# Reading a nanobody interface, mutation by mutation

A histidine sits in a loop of our target, a putative pterin-4-alpha-carbinolamine dehydratase from Gammaproteobacteria, offering both a ring to pack against and nitrogens for hydrogen bonds. What should a nanobody place around it? Nothing here is measured in a laboratory: every structure and every outcome is computed.

Target: MSLSERQCRPCEGGTERLPVERARKLLRQLEDWRMDADGLEIKRTFRIEGFSRVLDFINRLAWLSHRQGHHPDFRVFPGGCVVRYSTHAIGGLSENDFICAARLDRLARD

Starting nanobody: EVQLVESGGGVVQPGGSLRLSCVASRISIRFNSLAWYRQTPGNQRDWLATISNVGERNYADSVKGRFTVSRDNAKNTVYLQMNSLRPEDTALYYCRDFTGSYWGQGTLVTVSS

The predicted pose of the binder on its target:
């Protein structure tokens, strides 16, 4: 089952941060996402022409986040949006971050 | 312009205690999750604790029961109370704000006899 077809699971007590090696393996299943040097977050910049279309993307991102129960941090600018996934409750990356990134990539192709 | 300043580090004997502070400027912490990390030479930063904007606290297993994170929104400050310190707790301690991925400069904690 591909990442974009998986469902995020709630972060409960005992959720484990991914080791960097496992995070890198998951990262290889994504395009255009980059992981930071410490293995704590993944980031992608979405270039979108037209500010109204940027806001449409943000609304679609909000619906995805709601359905998955997992939210990114993001910065909106007139030419696009920088999206960052991490799992704040564990201070690093979980599988949810990669699942959401893959689903967002699929959503952005639409 | 957003700035996080860690303080409270120093030299302490094993079994001792220290309280670290992280003072934020140019951002109100009341809406943000903040976290503490530490780093030893040659290693990546290790997460220790997160405190959410509503006061929910999470800890790494390595410090659970010894470290307590807290916040004071009026002072725009997050604290890390460290008890029962061990030599392996020697590290540079960082505060992080997730919203813009901001980090402080760190405060050094040395635990030695």
């Amino acid at each position: 089952m591909s990442l974009s077809e998986r469902q995020c699971r709630p972060c409960e007590g005992g959720t484990e941060r991914l080791p960097v090696e496992r995070a890198r393996k998951l990262l290889r299943q994504l395009e255009d996402w980059r992981m930071d040097a410490d293995g704590l977050e993944i980031k992608r910049t979405f270039r979108i022409e037209g500010f109204s279309r940027v806001l449409d993307f943000i609304n679609r991102l909000a619906w995805l986040s709601h359905r998955q129960g997992h939210h990114p941090d993001f910065r909106v600018f007139p030419g696009g949006c920088v999206v960052r996934y991490s799992t704040h409750a564990i201070g690093g990356l979980s599988e949810n971050d990669f699942i959401c990134a893959a689903r967002l990539d699929r959503l952005a192709r639409d | 312009e957003v700035q996080l300043v860690e303080s409270g580090g120093g030299v302490v004997q094993p079994g001792g205690s220290l309280r670290l502070s992280c003072v934020a400027s140019r951002i109100s912490i009341r809406f943000n999750s903040l976290a503490w990390y530490r780093q030893t030479p040659g290693n990546q930063r290790d997460w220790l604790a997160t405190i959410s904007n509503v006061g929910e606290r999470n800890y790494a297993d390595s410090v659970k029961g010894r470290f307590t994170v807290s916040r004071d929104n009026a002072k725009n400050t997050v604290y890390l109370q460290m008890n029962s310190l061990r030599p392996e707790d020697t590290a540079l301690y960082y505060c992080r704000d997730f919203t813009g991925s901001y980090w402080g400069q760190g405060t050094l904690v040395t635990v030695s006899s």

Numbering runs sequentially along each chain, with no antibody scheme. The histidine is target H88, in the loop running to G91. The site also includes a loop from A37 to E41 and the strand residue R84.

All mutations are in the binder. Each trial modifies the best design so far, called the reference, and is judged against it.

## Trial 1: R96Y + F98I

In CDR3, R96 forms a salt bridge with target E41, while F98 packs against target H88 and hydrogen-bonds through its backbone to target R84. Is this pair an upgrade or a downgrade?

Prediction: Neither, a sideways move, so the reference stays.

I98 keeps both contacts, suggesting that another hydrophobic side chain can serve. Y96 only grazes E41, and binder Q44 and R45 lose some contacts with target A37 and D38. The contacts do not explain why these losses cost so little.

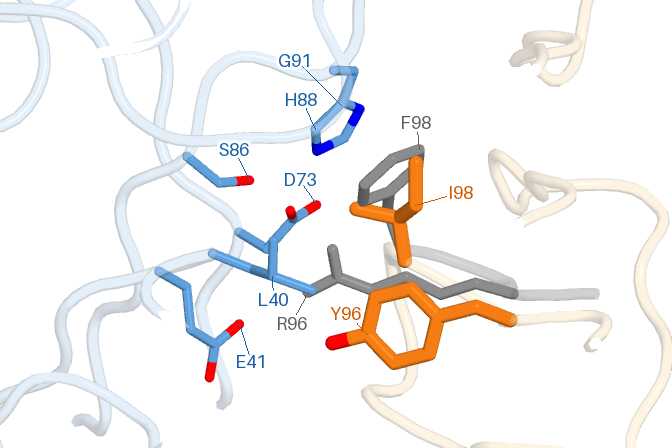
R96Y + F98I near target E41 and H88, with old side chains gray, new ones orange and target residues blue. The close-ups each come from a single predicted structure, whose polar contacts are dashed; the description keeps to bonds found in a majority of the models.

## Trial 2: S33G + S101K

S33, in CDR1, brushes target H88, and S101, in CDR3, brushes target E41 and R84. Do these mutations weaken binding?

Prediction: Yes, binding is weaker.

The variant has no reliable placement on the target. Lysine might be repelled by R84, but either mutation could be responsible.

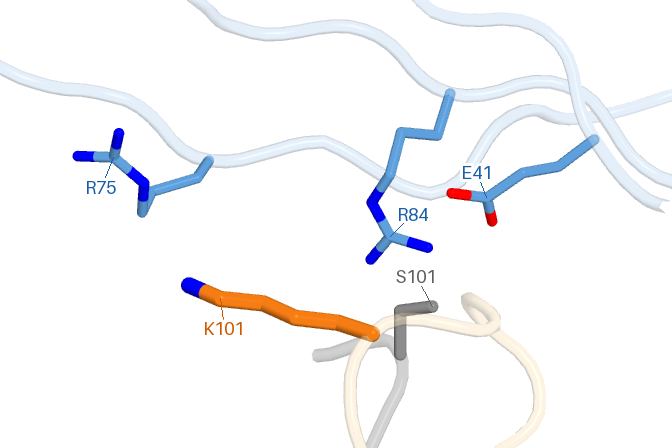
S101K, overlaid on the reference pose, near target E41, R75 and R84.

## Trial 3: F98G + T99W

Both F98 and its neighbor T99 make backbone hydrogen bonds to target R84, and F98 also leans on target H88. What binding should we expect?

Prediction: Likely impaired relative to the reference.

No trustworthy complex emerges. Glycine removes a packing surface and tryptophan adds bulk, and either could disturb the backbone's alignment with the target strand.

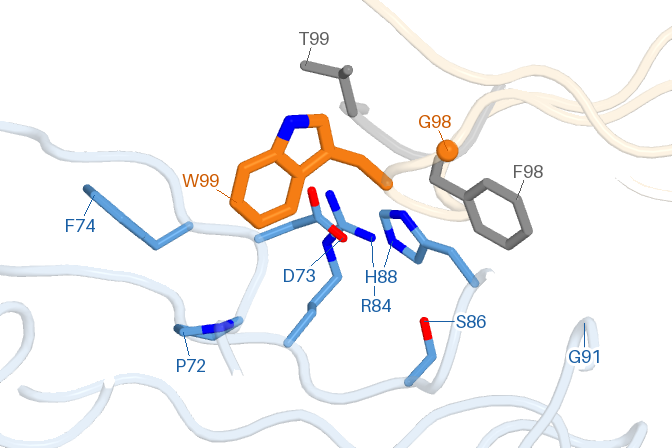
F98G + T99W, overlaid on the reference pose, near target D73, R84 and H88.

## Trial 4: S101L

S101 lightly touches target E41 and R84. Could leucine cost the binder some grip?

Prediction: Yes, the grip loosens.

The binding geometry becomes uncertain. A larger, oily side chain may fit poorly beside two charged residues.

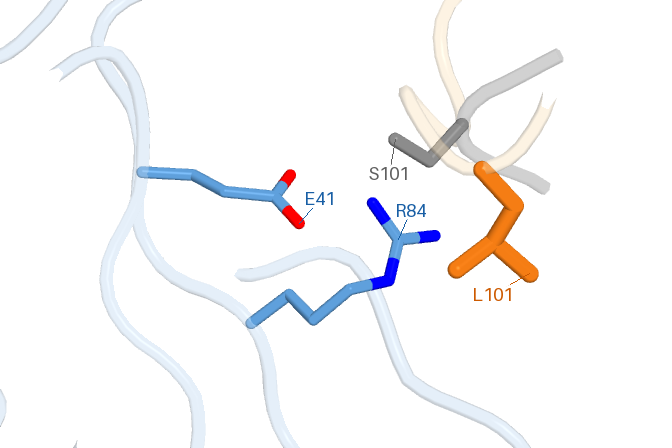
S101L, overlaid on the reference pose, near target E41 and R84.

## Trial 5: S101T

Threonine keeps the hydroxyl of S101, beside target E41 and R84, and adds a methyl group. What is the verdict?

Prediction: Detrimental.

Even this small change leaves the pose in doubt. Branching may be awkward in this version of the loop.

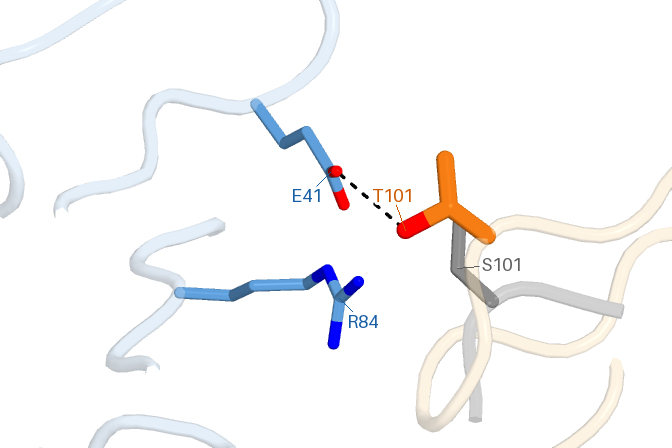
S101T near target E41 and R84.

## Trial 6: R96Y + F98S

Tyrosine again replaces the salt-bridge partner of target E41, while serine replaces the ring against target H88. Upgrade or downgrade?

Prediction: A downgrade.

The complex cannot be placed with confidence. Only position 98 differs from trial 1, so isoleucine apparently supplies something serine lacks, probably hydrophobic bulk.

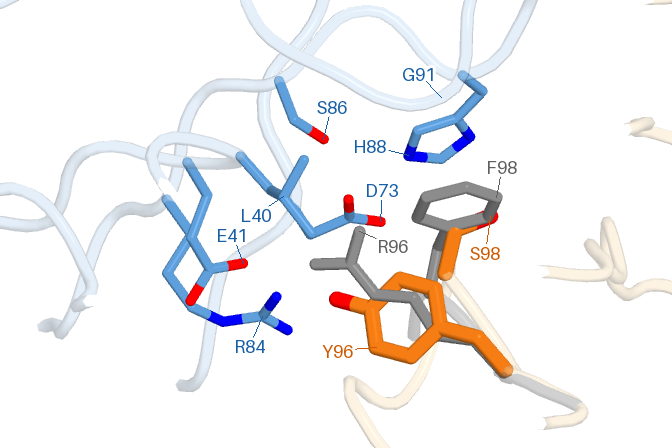
R96Y + F98S, overlaid on the reference pose, near target E41, R84 and H88.

## Trial 7: S33L + T50D

S33 grazes target H88, while T50, in CDR2, packs against it and hydrogen-bonds to its backbone. Does this pair make a weaker binder?

Prediction: Yes, a weaker one.

No dependable pose appears. Aspartate may be a poor partner for that backbone, though leucine's share is unknown.

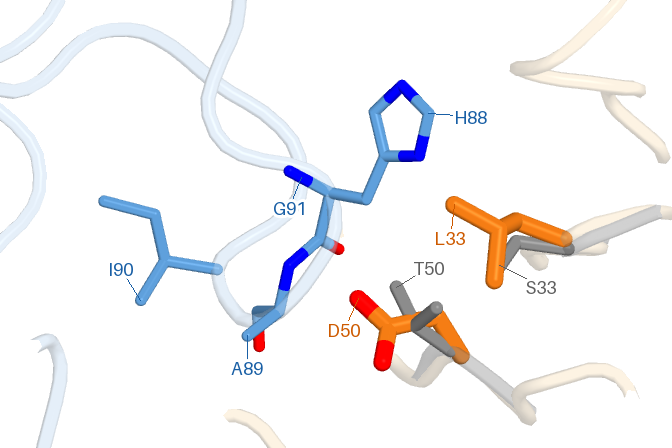
S33L + T50D, overlaid on the reference pose, near target H88 to G91.

## Trial 8: F98S

Now the ring against target H88 changes alone. How should binding compare with the reference?

Prediction: Likely impaired.

The binder finds no settled position. Serine could make the same backbone hydrogen bond, so the missing side-chain packing is the probable cause.

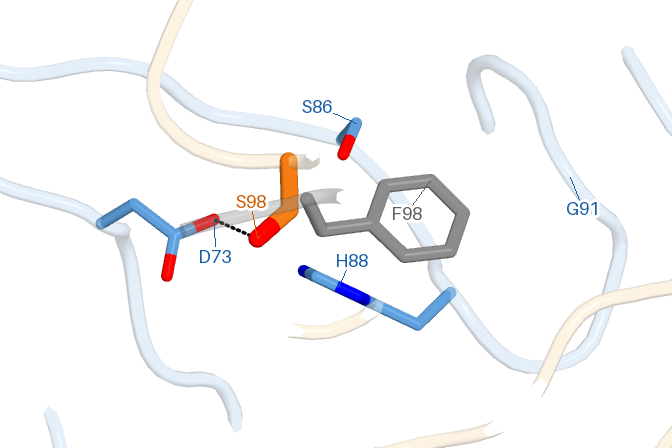
F98S near target D73, S86, H88 and G91.

## Trial 9: S33Y

S33 makes only glancing contact with target H88. Could tyrosine cost some grip?

Prediction: No, the grip tightens greatly, and this becomes the reference.

Y33 packs against H88. The longer side chain probably turns a marginal contact into a useful one.

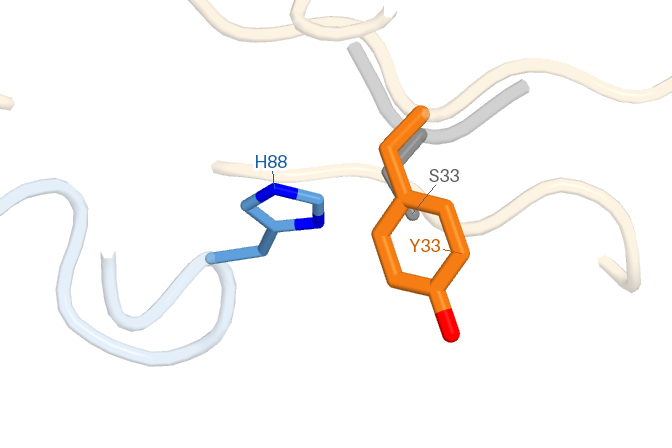
S33Y beside target H88.

## Trial 10: G100L + S101T

In this reference, CDR3's G100 grazes target R84 and S101 hydrogen-bonds to target E41. What is the verdict on the pair?

Prediction: Neutral, so the reference stays.

L100 gains a backbone hydrogen bond to R84 as binder T99 loses its own, and T101 packs against R84. These exchanges may cancel out. Compare trial 5: the effect of threonine seems to depend on its surroundings.

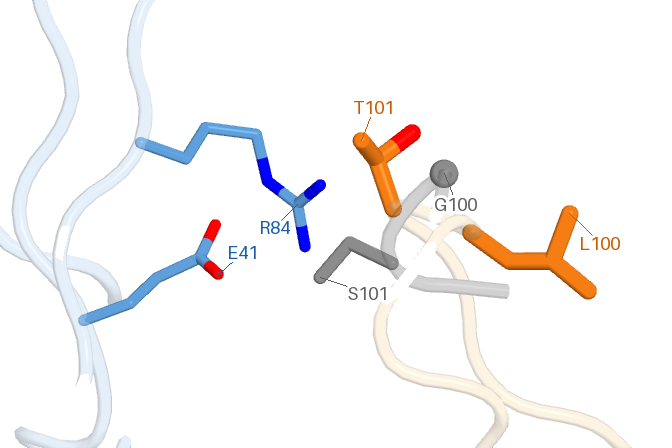
G100L + S101T near target E41 and R84.

## Trial 11: Y33M + N58D

Y33 rests against target H88, and N58, in CDR2, against target A89. Is this an upgrade or a downgrade?

Prediction: A large downgrade.

Confidence in the pose is lost. Methionine may replace the ring poorly, or a charge beside nonpolar A89 may be costly.

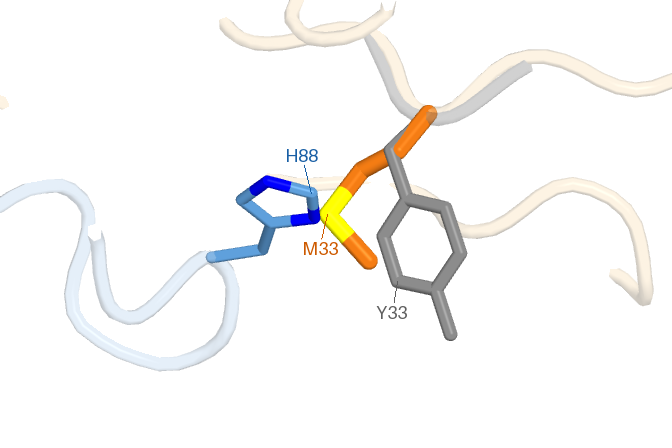
Y33M, overlaid on the reference pose, beside target H88.

## Trial 12: Y33L + F98N

Both aromatic rings pack against target H88. Does replacing them weaken binding?

Prediction: Yes, it is much weaker.

No convincing arrangement remains. Altering two of the histidine's partners at once may remove too much support.

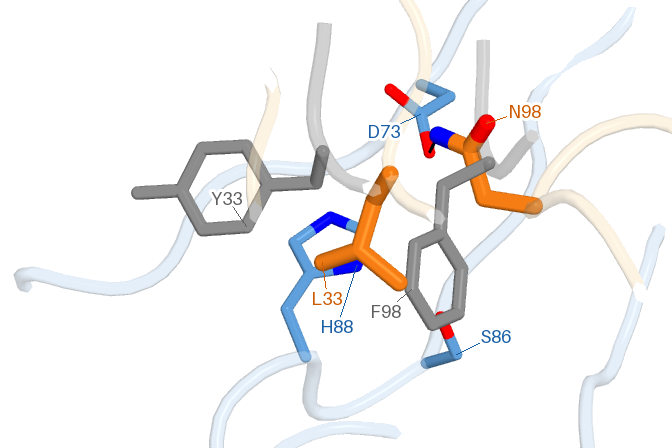
Y33L + F98N near target D73, S86 and H88.

## Trial 13: Y33S + F98T

The same two rings against target H88 give way to small hydroxyl side chains. What binding do we expect?

Prediction: Likely impaired relative to the reference.

Both new residues still pack against H88, presumably over less surface. The backbone hydrogen bond of F98 to target R84 disappears, as does that of binder R45 to target D38.

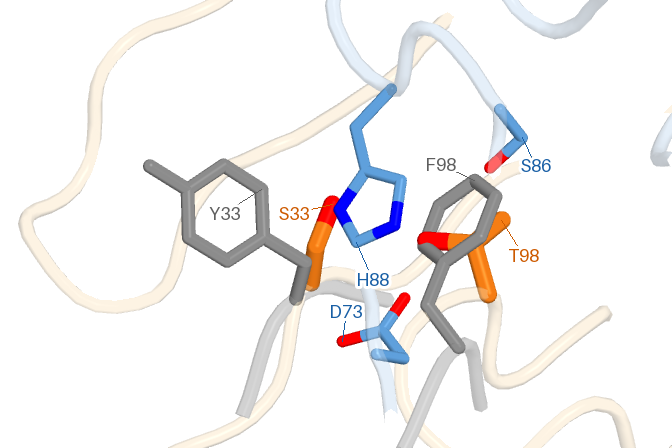
Y33S + F98T near target D73, S86 and H88.

## Trial 14: Y33D + G100L

Y33 packs against target H88, and G100 brushes target R84. Could this pair cost some grip?

Prediction: No, the grip tightens, and both mutations enter the reference.

D33 packs against H88 and adds a hydrogen bond, which suits a carboxylate facing a histidine. L100 only grazes R84, but binder S101 now packs against it. The new bond is a plausible cause, though neither mutation is tested alone.

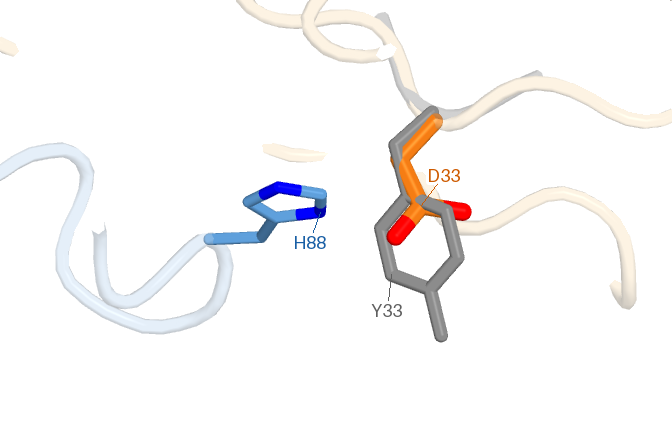
Y33D beside target H88.

## Trial 15: R96Q

R96 pairs with target E41, but also lies near the like charge of target R84. What is the verdict on uncharged glutamine?

Prediction: Strongly detrimental.

Q96 makes no lasting target contact, and binder S101 loses its contacts with E41 and R84. The salt bridge seems to outweigh any repulsion here. Yet trial 1 tolerates its loss, so tyrosine's bulk or the accompanying isoleucine may compensate there.

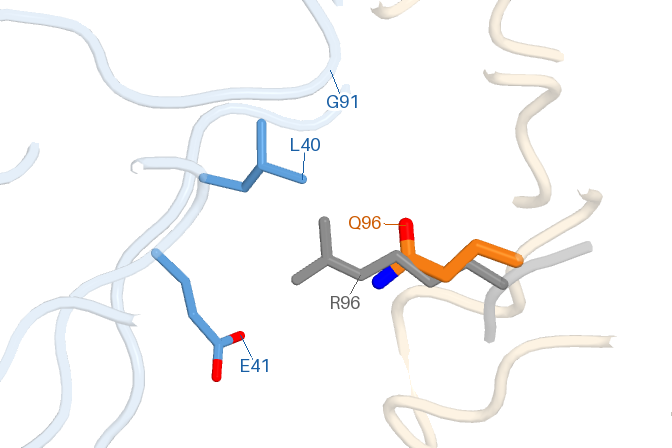
R96Q near target L40, E41 and G91.

## Trial 16: E56K

E56, in CDR2, has no steady contact with the target. Is reversing its charge an upgrade or a downgrade?

Prediction: Neither, and the reference stays.

K56 also finds no partner, which probably explains the indifference.

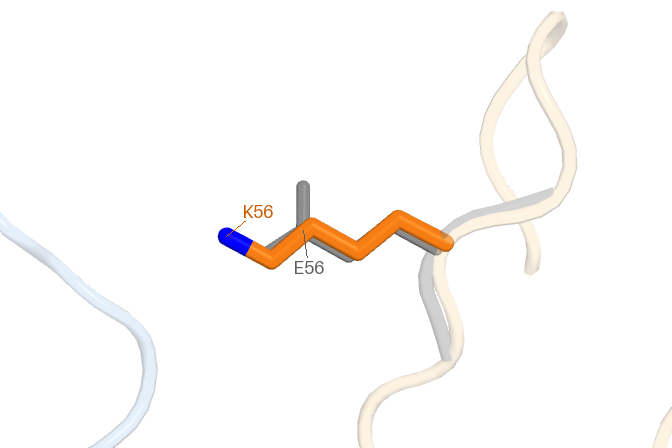
E56K, with no target residue near enough to draw.

## Trial 17: T99Q + S101G

T99 makes a backbone hydrogen bond to target R84, while S101 packs against R84 and hydrogen-bonds to target E41. Does this pair weaken binding?

Prediction: No, binding is stronger, and both mutations are carried forward.

Q99 keeps the backbone bond, G101 merely brushes R84, and binder F98 gains packing against target G91. Glycine may let the loop settle better despite the lost bond to E41, but glutamine could equally deserve credit.

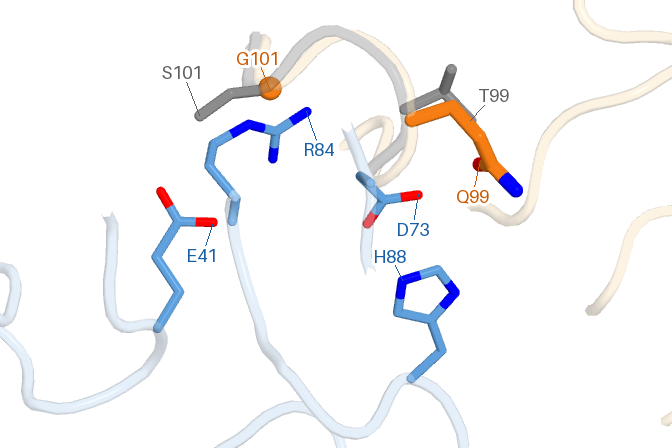
T99Q + S101G near target E41, D73, R84 and H88.

## Trial 18: R96H + F98N

R96 holds the salt bridge to target E41, and F98 now packs against target H88 and G91. How should this variant compare with the reference?

Prediction: Likely much impaired.

Its placement is unreliable. Histidine is shorter than arginine and usually uncharged, and asparagine is small and polar, so both interactions may suffer.

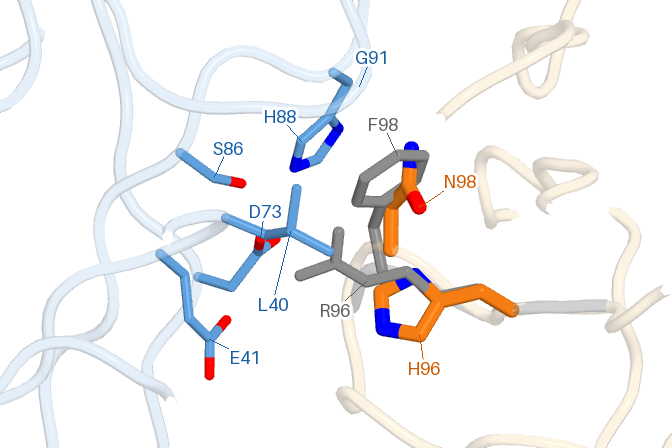
R96H + F98N, overlaid on the reference pose, near target E41, H88 and G91.

## Trial 19: F98S

F98 lies against target H88 and G91, its backbone bonded to target R84. Could serine cost some grip in this reference?

Prediction: Yes, the grip loosens greatly.

As in trial 8, no clear pose survives. The gains elsewhere apparently cannot replace this hydrophobic packing.

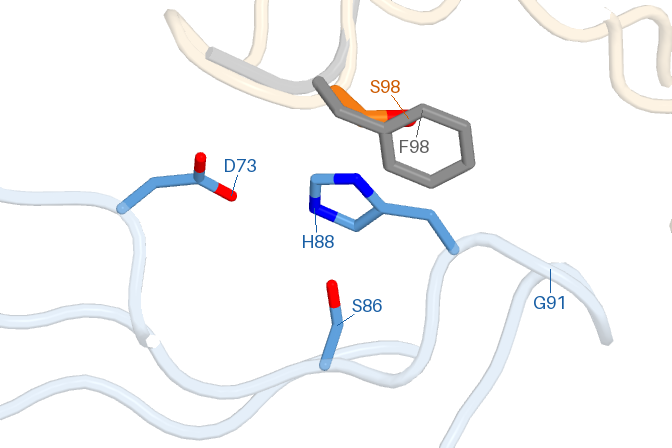
F98S near target D73, S86, H88 and G91.

## What this target wants

The best design comes from trial 17 and carries S33D + T99Q + G100L + S101G. It has a confidently modelled interface and is predicted to bind far better than the start.

Final nanobody: EVQLVESGGGVVQPGGSLRLSCVASRISIRFNDLAWYRQTPGNQRDWLATISNVGERNYADSVKGRFTVSRDNAKNTVYLQMNSLRPEDTALYYCRDFQLGYWGQGTLVTVSS

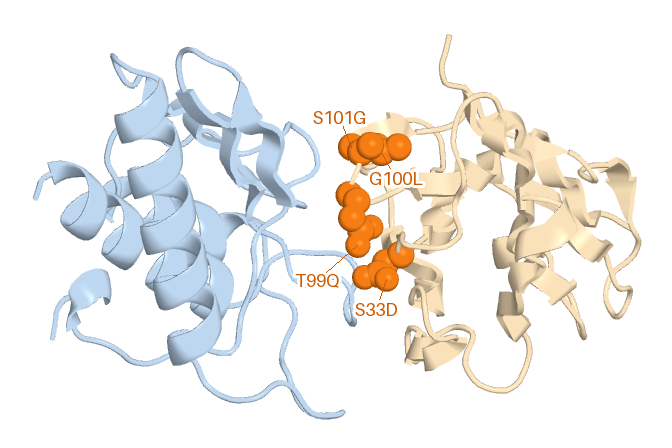
The final complex, with target pale blue, binder pale orange and side chains that differ from the start as orange spheres.

The predictions favor surrounding target H88. Binder position 98 needs a sizeable hydrophobic side chain, with phenylalanine best supported and isoleucine tolerated alongside Y96. Position 33 does well with tyrosine for packing or, together with L100, aspartate for hydrogen bonding. T50 and N58 complete the contacts with target H88 and A89.

They also favor keeping binder R96 opposite target E41, and the backbone of positions 98 and 99 against target R84. Position 101 does best with serine or, together with Q99, glycine.

The framework supplies the rest of the modelled interface, though no trial mutates it. Binder Y37, W47 and W103 cover target L40 and A89 to G91, while binder Q44 and R45 engage target A37 and D38.

Above all, the predictions argue against small or polar residues at 98, glutamine at 96 and bulky side chains at 101.